The binder covers a patch on ubiquitin-like small modifier protein 1 from Candidatus Binatus sp. where a strand leads into a long loop beside a helix. Hydrophobic side chains lie there among exposed backbone and several acidic residues. The binder is a nanobody, gripping with its three CDR loops. Every structure and outcome here is a computed prediction, not a laboratory measurement.

Target sequence: MSIAMVFHLPSALRRFAGDNEVVEMGLALDVRMTISDAFVMLGGDYPAIRQRVLDDQNNIRRHVNVFVNGENVRFMQGGQTQVSNDSEVWIYPALSGG

Starting binder: QVQLVESGGGLVQAGGTLKLSCAASGSTSRIYYMAWYRQAPGKQRELVASILISGRKEYADSVKGRFTISKDNAENTLYLRMNSLKPEDTAVYYCKADQERGRSSYEYWGQGTQVTVSS

Predicted starting complex, target first:
Amino acid sequence: MSIAMVFHLPSALRRFAGDNEVVEMGLALDVRMTISDAFVMLGGDYPAIRQRVLDDQNNIRRHVNVFVNGENVRFMQGGQTQVSNDSEVWIYPALSGG
Amino acid sequence: QVQLVESGGGLVQAGGTLKLSCAASGSTSRIYYMAWYRQAPGKQRELVASILISGRKEYADSVKGRFTISKDNAENTLYLRMNSLKPEDTAVYYCKADQERGRSSYEYWGQGTQVTVSS
Repeated sequence: MSIAMVFHLPSALRRFAGDNEVVEMGLALDVRMTISDAFVMLGGDYPAIRQRVLDDQNNIRRHVNVFVNGENVRFMQGGQTQVSNDSEVWIYPALSGG
Repeated sequence: QVQLVESGGGLVQAGGTLKLSCAASGSTSRIYYMAWYRQAPGKQRELVASILISGRKEYADSVKGRFTISKDNAENTLYLRMNSLKPEDTAVYYCKADQERGRSSYEYWGQGTQVTVSS
């Protein structure tokens, strides 16, 4: 069984992933990437999710909170935070007014 | 299935330049990582340079400033331009690609191309 990176989607984003609460993405064990890279990769199948998380310079949008393994990346290396094939990612986009 | 075919290796004098190519064919969608590795006789295979689907590039310290990785997405071809070659760059150079399929990642390797740098 492959180990896959897991993205836990808030209700507002599930409609872009077939109403799934979770999206899994397989990574090779020896590949290093940042959380921003991971969202670029995710955007191959889920462009609307990428667009709501990343700006056009591939930075995490100001009002979107991303947690990797329980830690808010804003208090780590932001979009440059390292992730691996067993990372769990939680996304809390800014939904004020909506 | 993905097939990778390297070319561009050869014999060159120290200080010279070579450009390696790796043509990818077959079911090439969802390739998220491509890289050049090399292996000298009696040594373990080592990463030389890599490029992610995001465009992020990484280089081994021993080649920084001398080697440049690039990818032509229209041709599905990975390149390695090697400048200021040294005898210690002598190795078989291999192309690698990693392809994402849902929960799994599959790796593919080329047959390798020999680079020999004479002093």

Numbering runs sequentially along each chain rather than by an antibody scheme, and all mutations are in the binder.

The first design is Leu52Tyr + Arg56Asn + Glu58Asp + Arg103Ile. Leu52 rests on target Met33 and Asp37, while Arg56, Glu58 and Arg103 form salt bridges with target Asp37, Arg32 and Glu24, respectively. Modeling suggests a large loss of affinity. No reliable pose emerges; disturbing three charge pairs at once may be responsible.

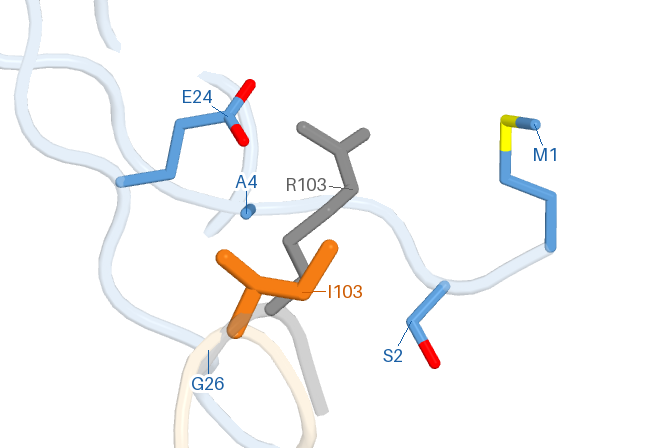
Arg103Ile laid onto the earlier pose near target Glu24, with the old side chain gray, the new one orange and target residues blue. Here and below, any dashes link polar atoms that lie close in one sampled model; the text goes by what most predictions agree on, which may be fewer bonds.

Ser105Thr changes a CDR3 residue lying against target Leu27 and Ala28. The model reports greatly impaired binding. The binder cannot be placed confidently, perhaps because a branched side chain fits poorly against this loop.

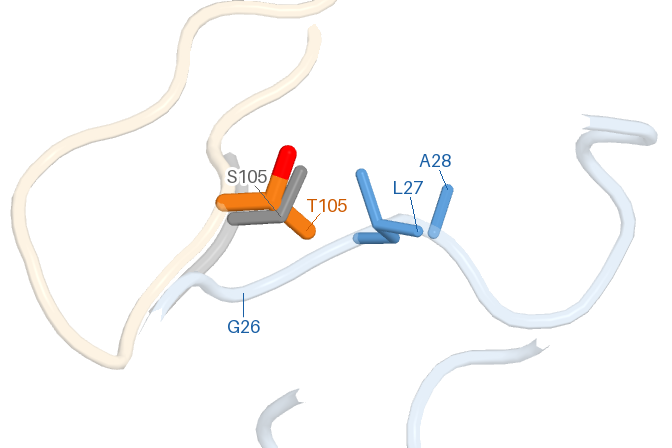
Ser105Thr beside target Gly26, Leu27 and Ala28.

Next comes Tyr33His + Ile53Leu + Arg56His + Asp98Glu. Tyr33 contacts target Val31, Ile53 meets target Met41, and Asp98 sits near the target's like-charged Asp30. Arg56 supplements its salt bridge with hydrogen bonds to target Thr34 and Gln80. The design is classed as strongly affinity-reducing in prediction. His33 keeps its contact and Glu98 reaches target Ala28, but Leu53 and His56 only graze their partners, which probably loosens CDR2's grip on the helix.

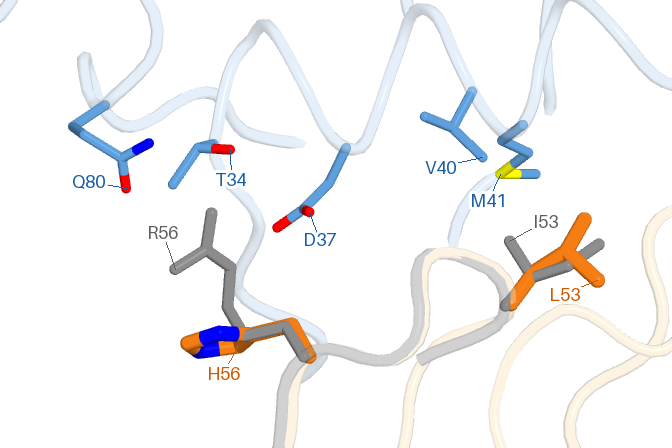
Arg56His and Ile53Leu near target Thr34, Asp37, Met41 and Gln80.

Leu52Ile + Ser54Arg + Arg56Lys + Ser105Gly alters three CDR2 residues touching target Asp37, including its hydrogen-bond partner Ser54, and the serine against target Leu27. The predicted call is much weaker binding. Without a trustworthy pose, the cause is unresolved, though keeping a positive charge at 56 does not rescue this combination.

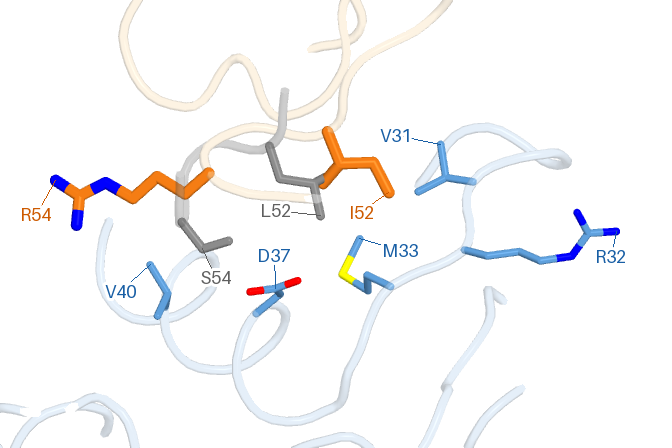
Leu52Ile and Ser54Arg near target Met33, Asp37 and Val40.

Leu52Ile + Ile53Val + Ser104Pro + Ser105Val changes the residues against target Met33 and Met41, plus two serines along the target's loop. This binder is expected to fall far short of the running best. Its placement is uncertain, and no single mutation can be blamed.

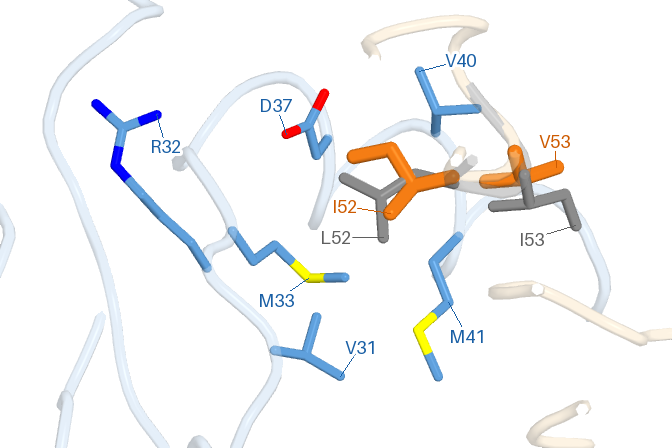
Leu52Ile and Ile53Val near target Met33, Asp37 and Met41.

Ser104Pro is now tested alone, at a residue that only brushes target Ser2 and Gly26. Modeling suggests that the binder loses much of its affinity. No dependable pose results. Proline restricts the backbone and removes an amide hydrogen, so it may distort CDR3 even from a peripheral position.

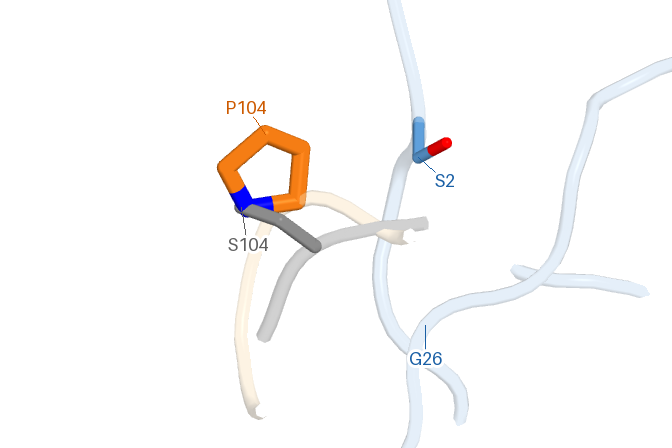
Ser104Pro near target Ser2 and Gly26.

Glu100Asn replaces a CDR3 acid that lies against target Met25, Gly26 and Met41, close to the target's negative Asp45. The model reports improved binding, and this becomes the running best. Asn100 keeps the Met41 contact and hydrogen-bonds to the target's Gly26 backbone, while binder Ser105 gains a bond to the target's Ala28 backbone. The neutral amide probably relieves repulsion while supplying a hydrogen-bond donor.

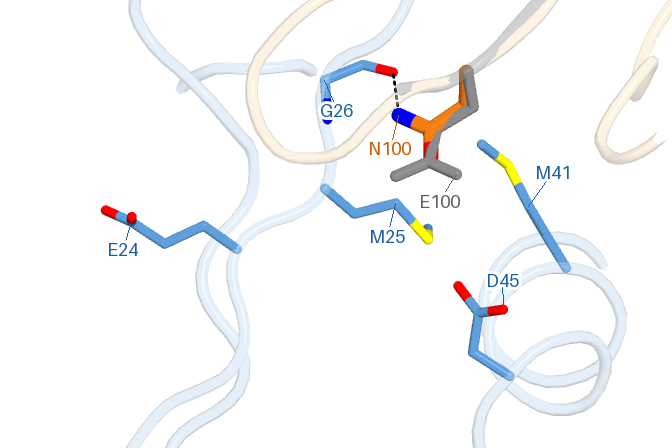
Glu100Asn among target Met25, Gly26, Met41 and Asp45.

Ser104Leu enlarges a residue that now just skims target Gly26. The predicted classification is roughly affinity-neutral, and the mutation is not kept. Leucine hardly reaches target Ser2 and Gly26, suggesting that this position has room for bulk but little to pack against.

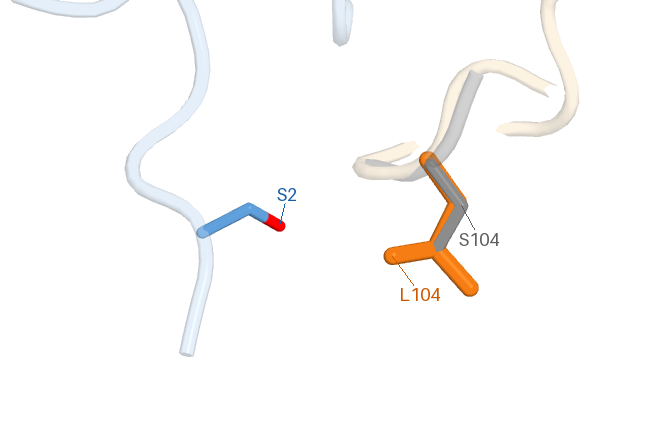
Ser104Leu near target Ser2.

Tyr33Glu replaces the CDR1 ring resting on target Val31. The predicted call is sharply reduced binding. The model finds no convincing pose; a carboxylate is presumably a poor substitute beside a hydrophobic valine.

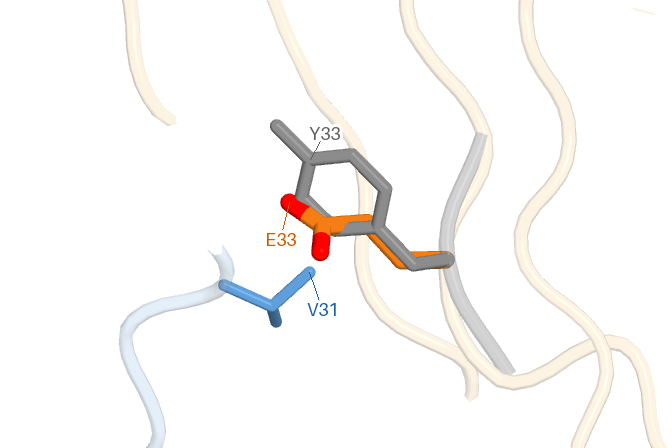
Tyr33Glu laid onto the earlier pose beside target Val31.

Asp98Tyr replaces the acid near target Asp30. This binder is predicted to outperform the running best and takes its place. Tyr98 lies across target Ala28, Asp30 and Val31 and hydrogen-bonds to Asp30, apparently turning a repulsive spot into useful packing. Elsewhere, binder Glu58 regains its salt bridge and Ser105 loses its new hydrogen bond.

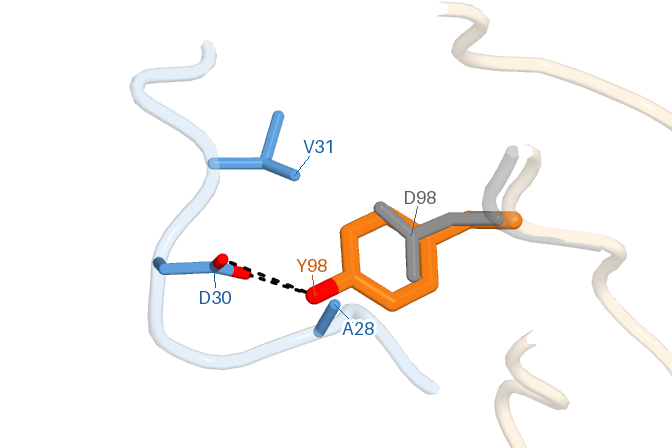
Asp98Tyr beside target Ala28, Asp30 and Val31.

Tyr33Pro + Arg56Gly + Gly102Ser + Ser105Asp alters the contacts with target Val31, Asp37 and Leu27, along with Gly102, which bonds backbone to backbone with target Gly26. Modeling suggests a steep drop in affinity. No credible pose remains, plausibly because all three CDRs are disturbed together.

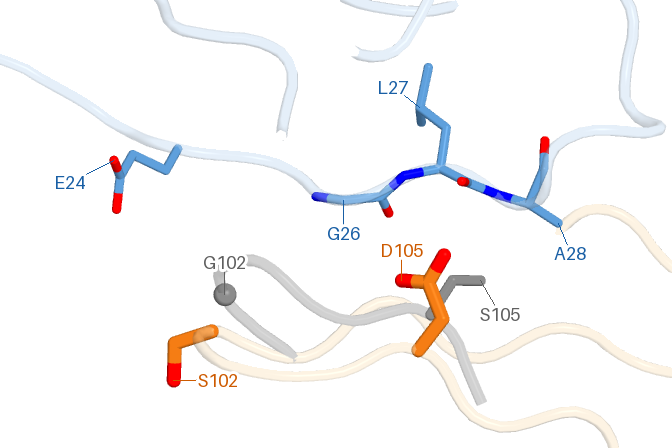
Ser105Asp and Gly102Ser laid onto the earlier pose near target Gly26, Leu27 and Ala28.

Ser54Glu + Arg56Ala + Tyr98Gln + Asn100Arg replaces two polar partners of target Asp37 and the residues bonded to target Asp30 and Gly26. The model reports severely impaired binding. The pose is unreliable, but adding an acid near Asp37 while removing its positive partner is one likely cost.

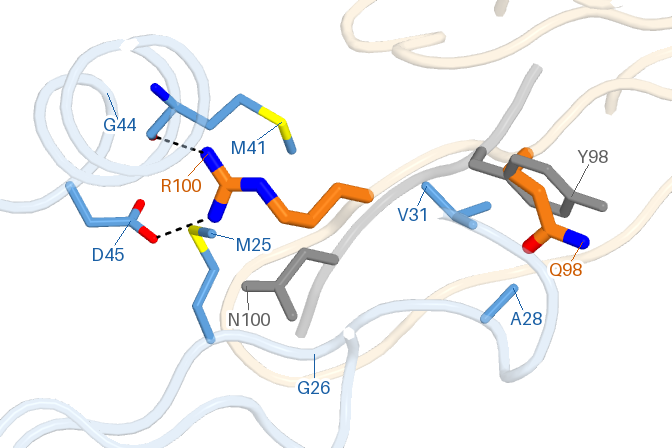
Asn100Arg and Tyr98Gln near target Gly26, Ala28, Val31 and Met41.

In Thr28Val + Arg30Gly + Leu52Tyr + Ser54Thr, Thr28 has no lasting target contact, Arg30 pairs with target Asp45, and Leu52 and Ser54 touch target Asp37. The design is classed as affinity-enhancing in prediction and becomes the running best. Tyr52 spreads over target Arg32, Met33 and Asp37 and hydrogen-bonds to the Arg32 backbone. Thr54 preserves serine's contacts, binder Ile53 reaches target Asp37, and neither Val28 nor Gly30 holds the target. Fuller CDR2 packing may outweigh the lost salt bridge, but no mutation is isolated, and Leu52Tyr also appeared in the poorly ranked first design.

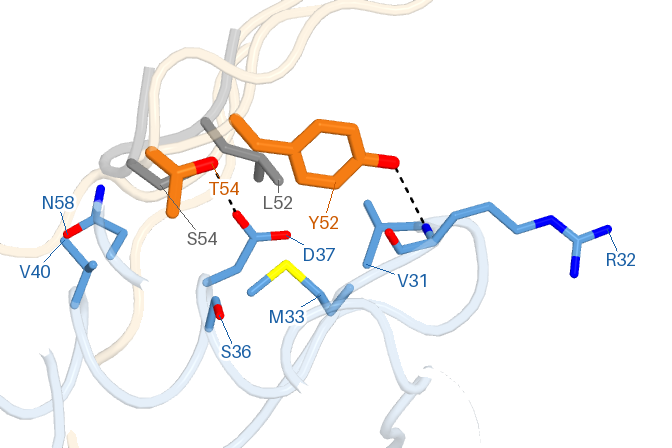
Ser54Thr and Leu52Tyr near target Arg32, Met33, Asp37 and Val40.

Ser105Lys lengthens the residue against target Leu27. The predicted call is reduced binding. Lys105 touches target Gly26 and Leu27 and hydrogen-bonds to the Leu27 backbone, so the contacts do not explain the decline.

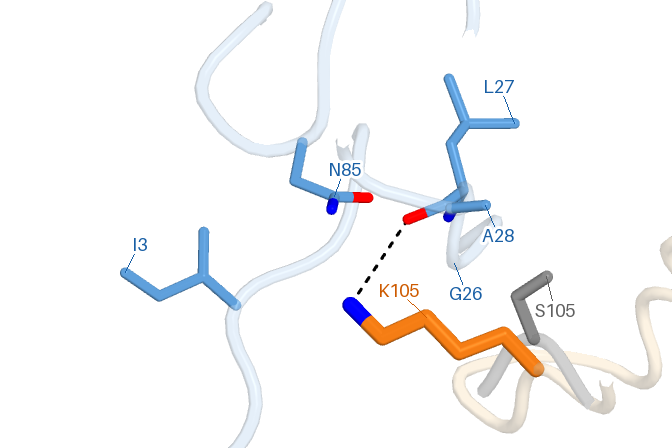
Ser105Lys beside target Gly26, Leu27 and Ala28.

Arg56Thr + Tyr98Asp + Asn100His + Gly102Leu changes partners of target Asp37 and Asp30 and both residues bonded to the target's Gly26 backbone. This binder is expected to trail the running best by far. It has no well-defined pose; restoring an acid beside Asp30 is one of several possible causes.

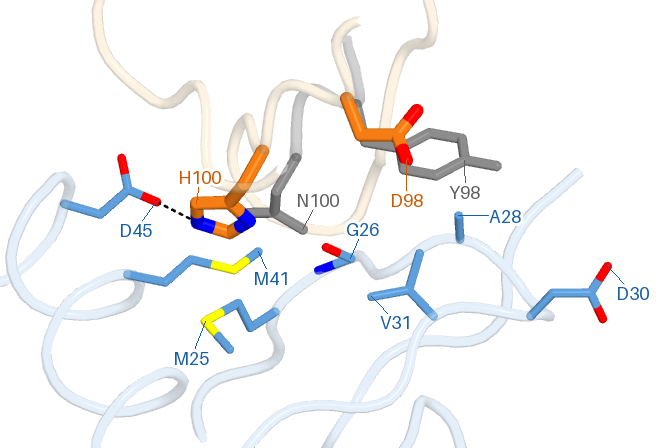
Asn100His and Tyr98Asp near target Gly26, Asp30, Val31 and Met41.

Arg56Ser shortens the residue that pairs with target Asp37 and now hydrogen-bonds to the target's Arg32 backbone. Modeling suggests a large loss of affinity. Ser56 scarcely reaches Asp37. Binder Tyr52 and Ile53 also lose contact with it, and binder Arg103 leaves target Ala4, although binder Tyr32 gains target Val31. The arginine therefore seems to anchor its neighbors too.

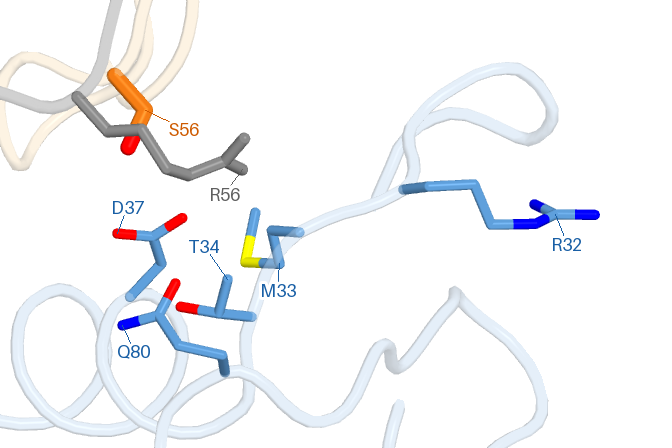
Arg56Ser near target Arg32, Thr34 and Asp37.

The best design overall carries Thr28Val + Arg30Gly + Leu52Tyr + Ser54Thr + Asp98Tyr + Glu100Asn. It has a confidently modeled interface and is predicted to bind far better than the starting binder.

Final binder: QVQLVESGGGLVQAGGTLKLSCAASGSVSGIYYMAWYRQAPGKQRELVASIYITGRKEYADSVKGRFTISKDNAENTLYLRMNSLKPEDTAVYYCKAYQNRGRSSYEYWGQGTQVTVSS

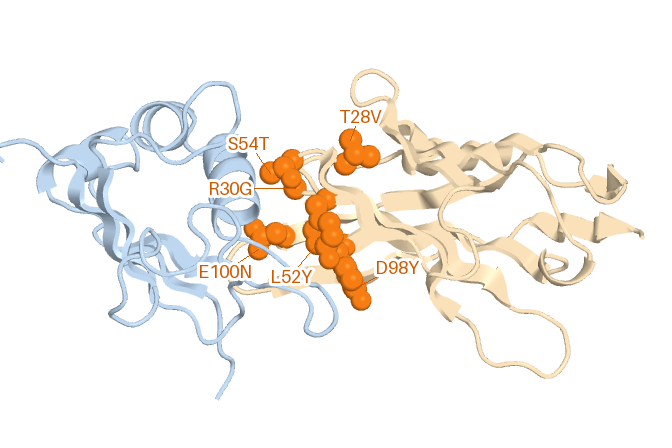
The final complex, with the target pale blue, the binder pale orange and side chains that differ from the start as orange spheres.

Against the target's helix, the predictions favor binder Arg56 paired with Asp37, supported by tyrosine at 52, isoleucine at 53 and a small hydroxyl side chain at 54, though these three were never varied alone. Along the target's loop, they favor tyrosine at binder positions 33 and 98 to cover Val31, neutral asparagine at 100 to bond with the Gly26 backbone, and serine at 105. Binder Tyr32 on the target's hydrophobic patch, Lys96 paired with target Asp30, and Gly102 against target Gly26 persist without being individually tested. The predictions disfavor acids at binder positions 33, 98 and 100, proline at 104, threonine or lysine at 105, and giving up the arginine at 56.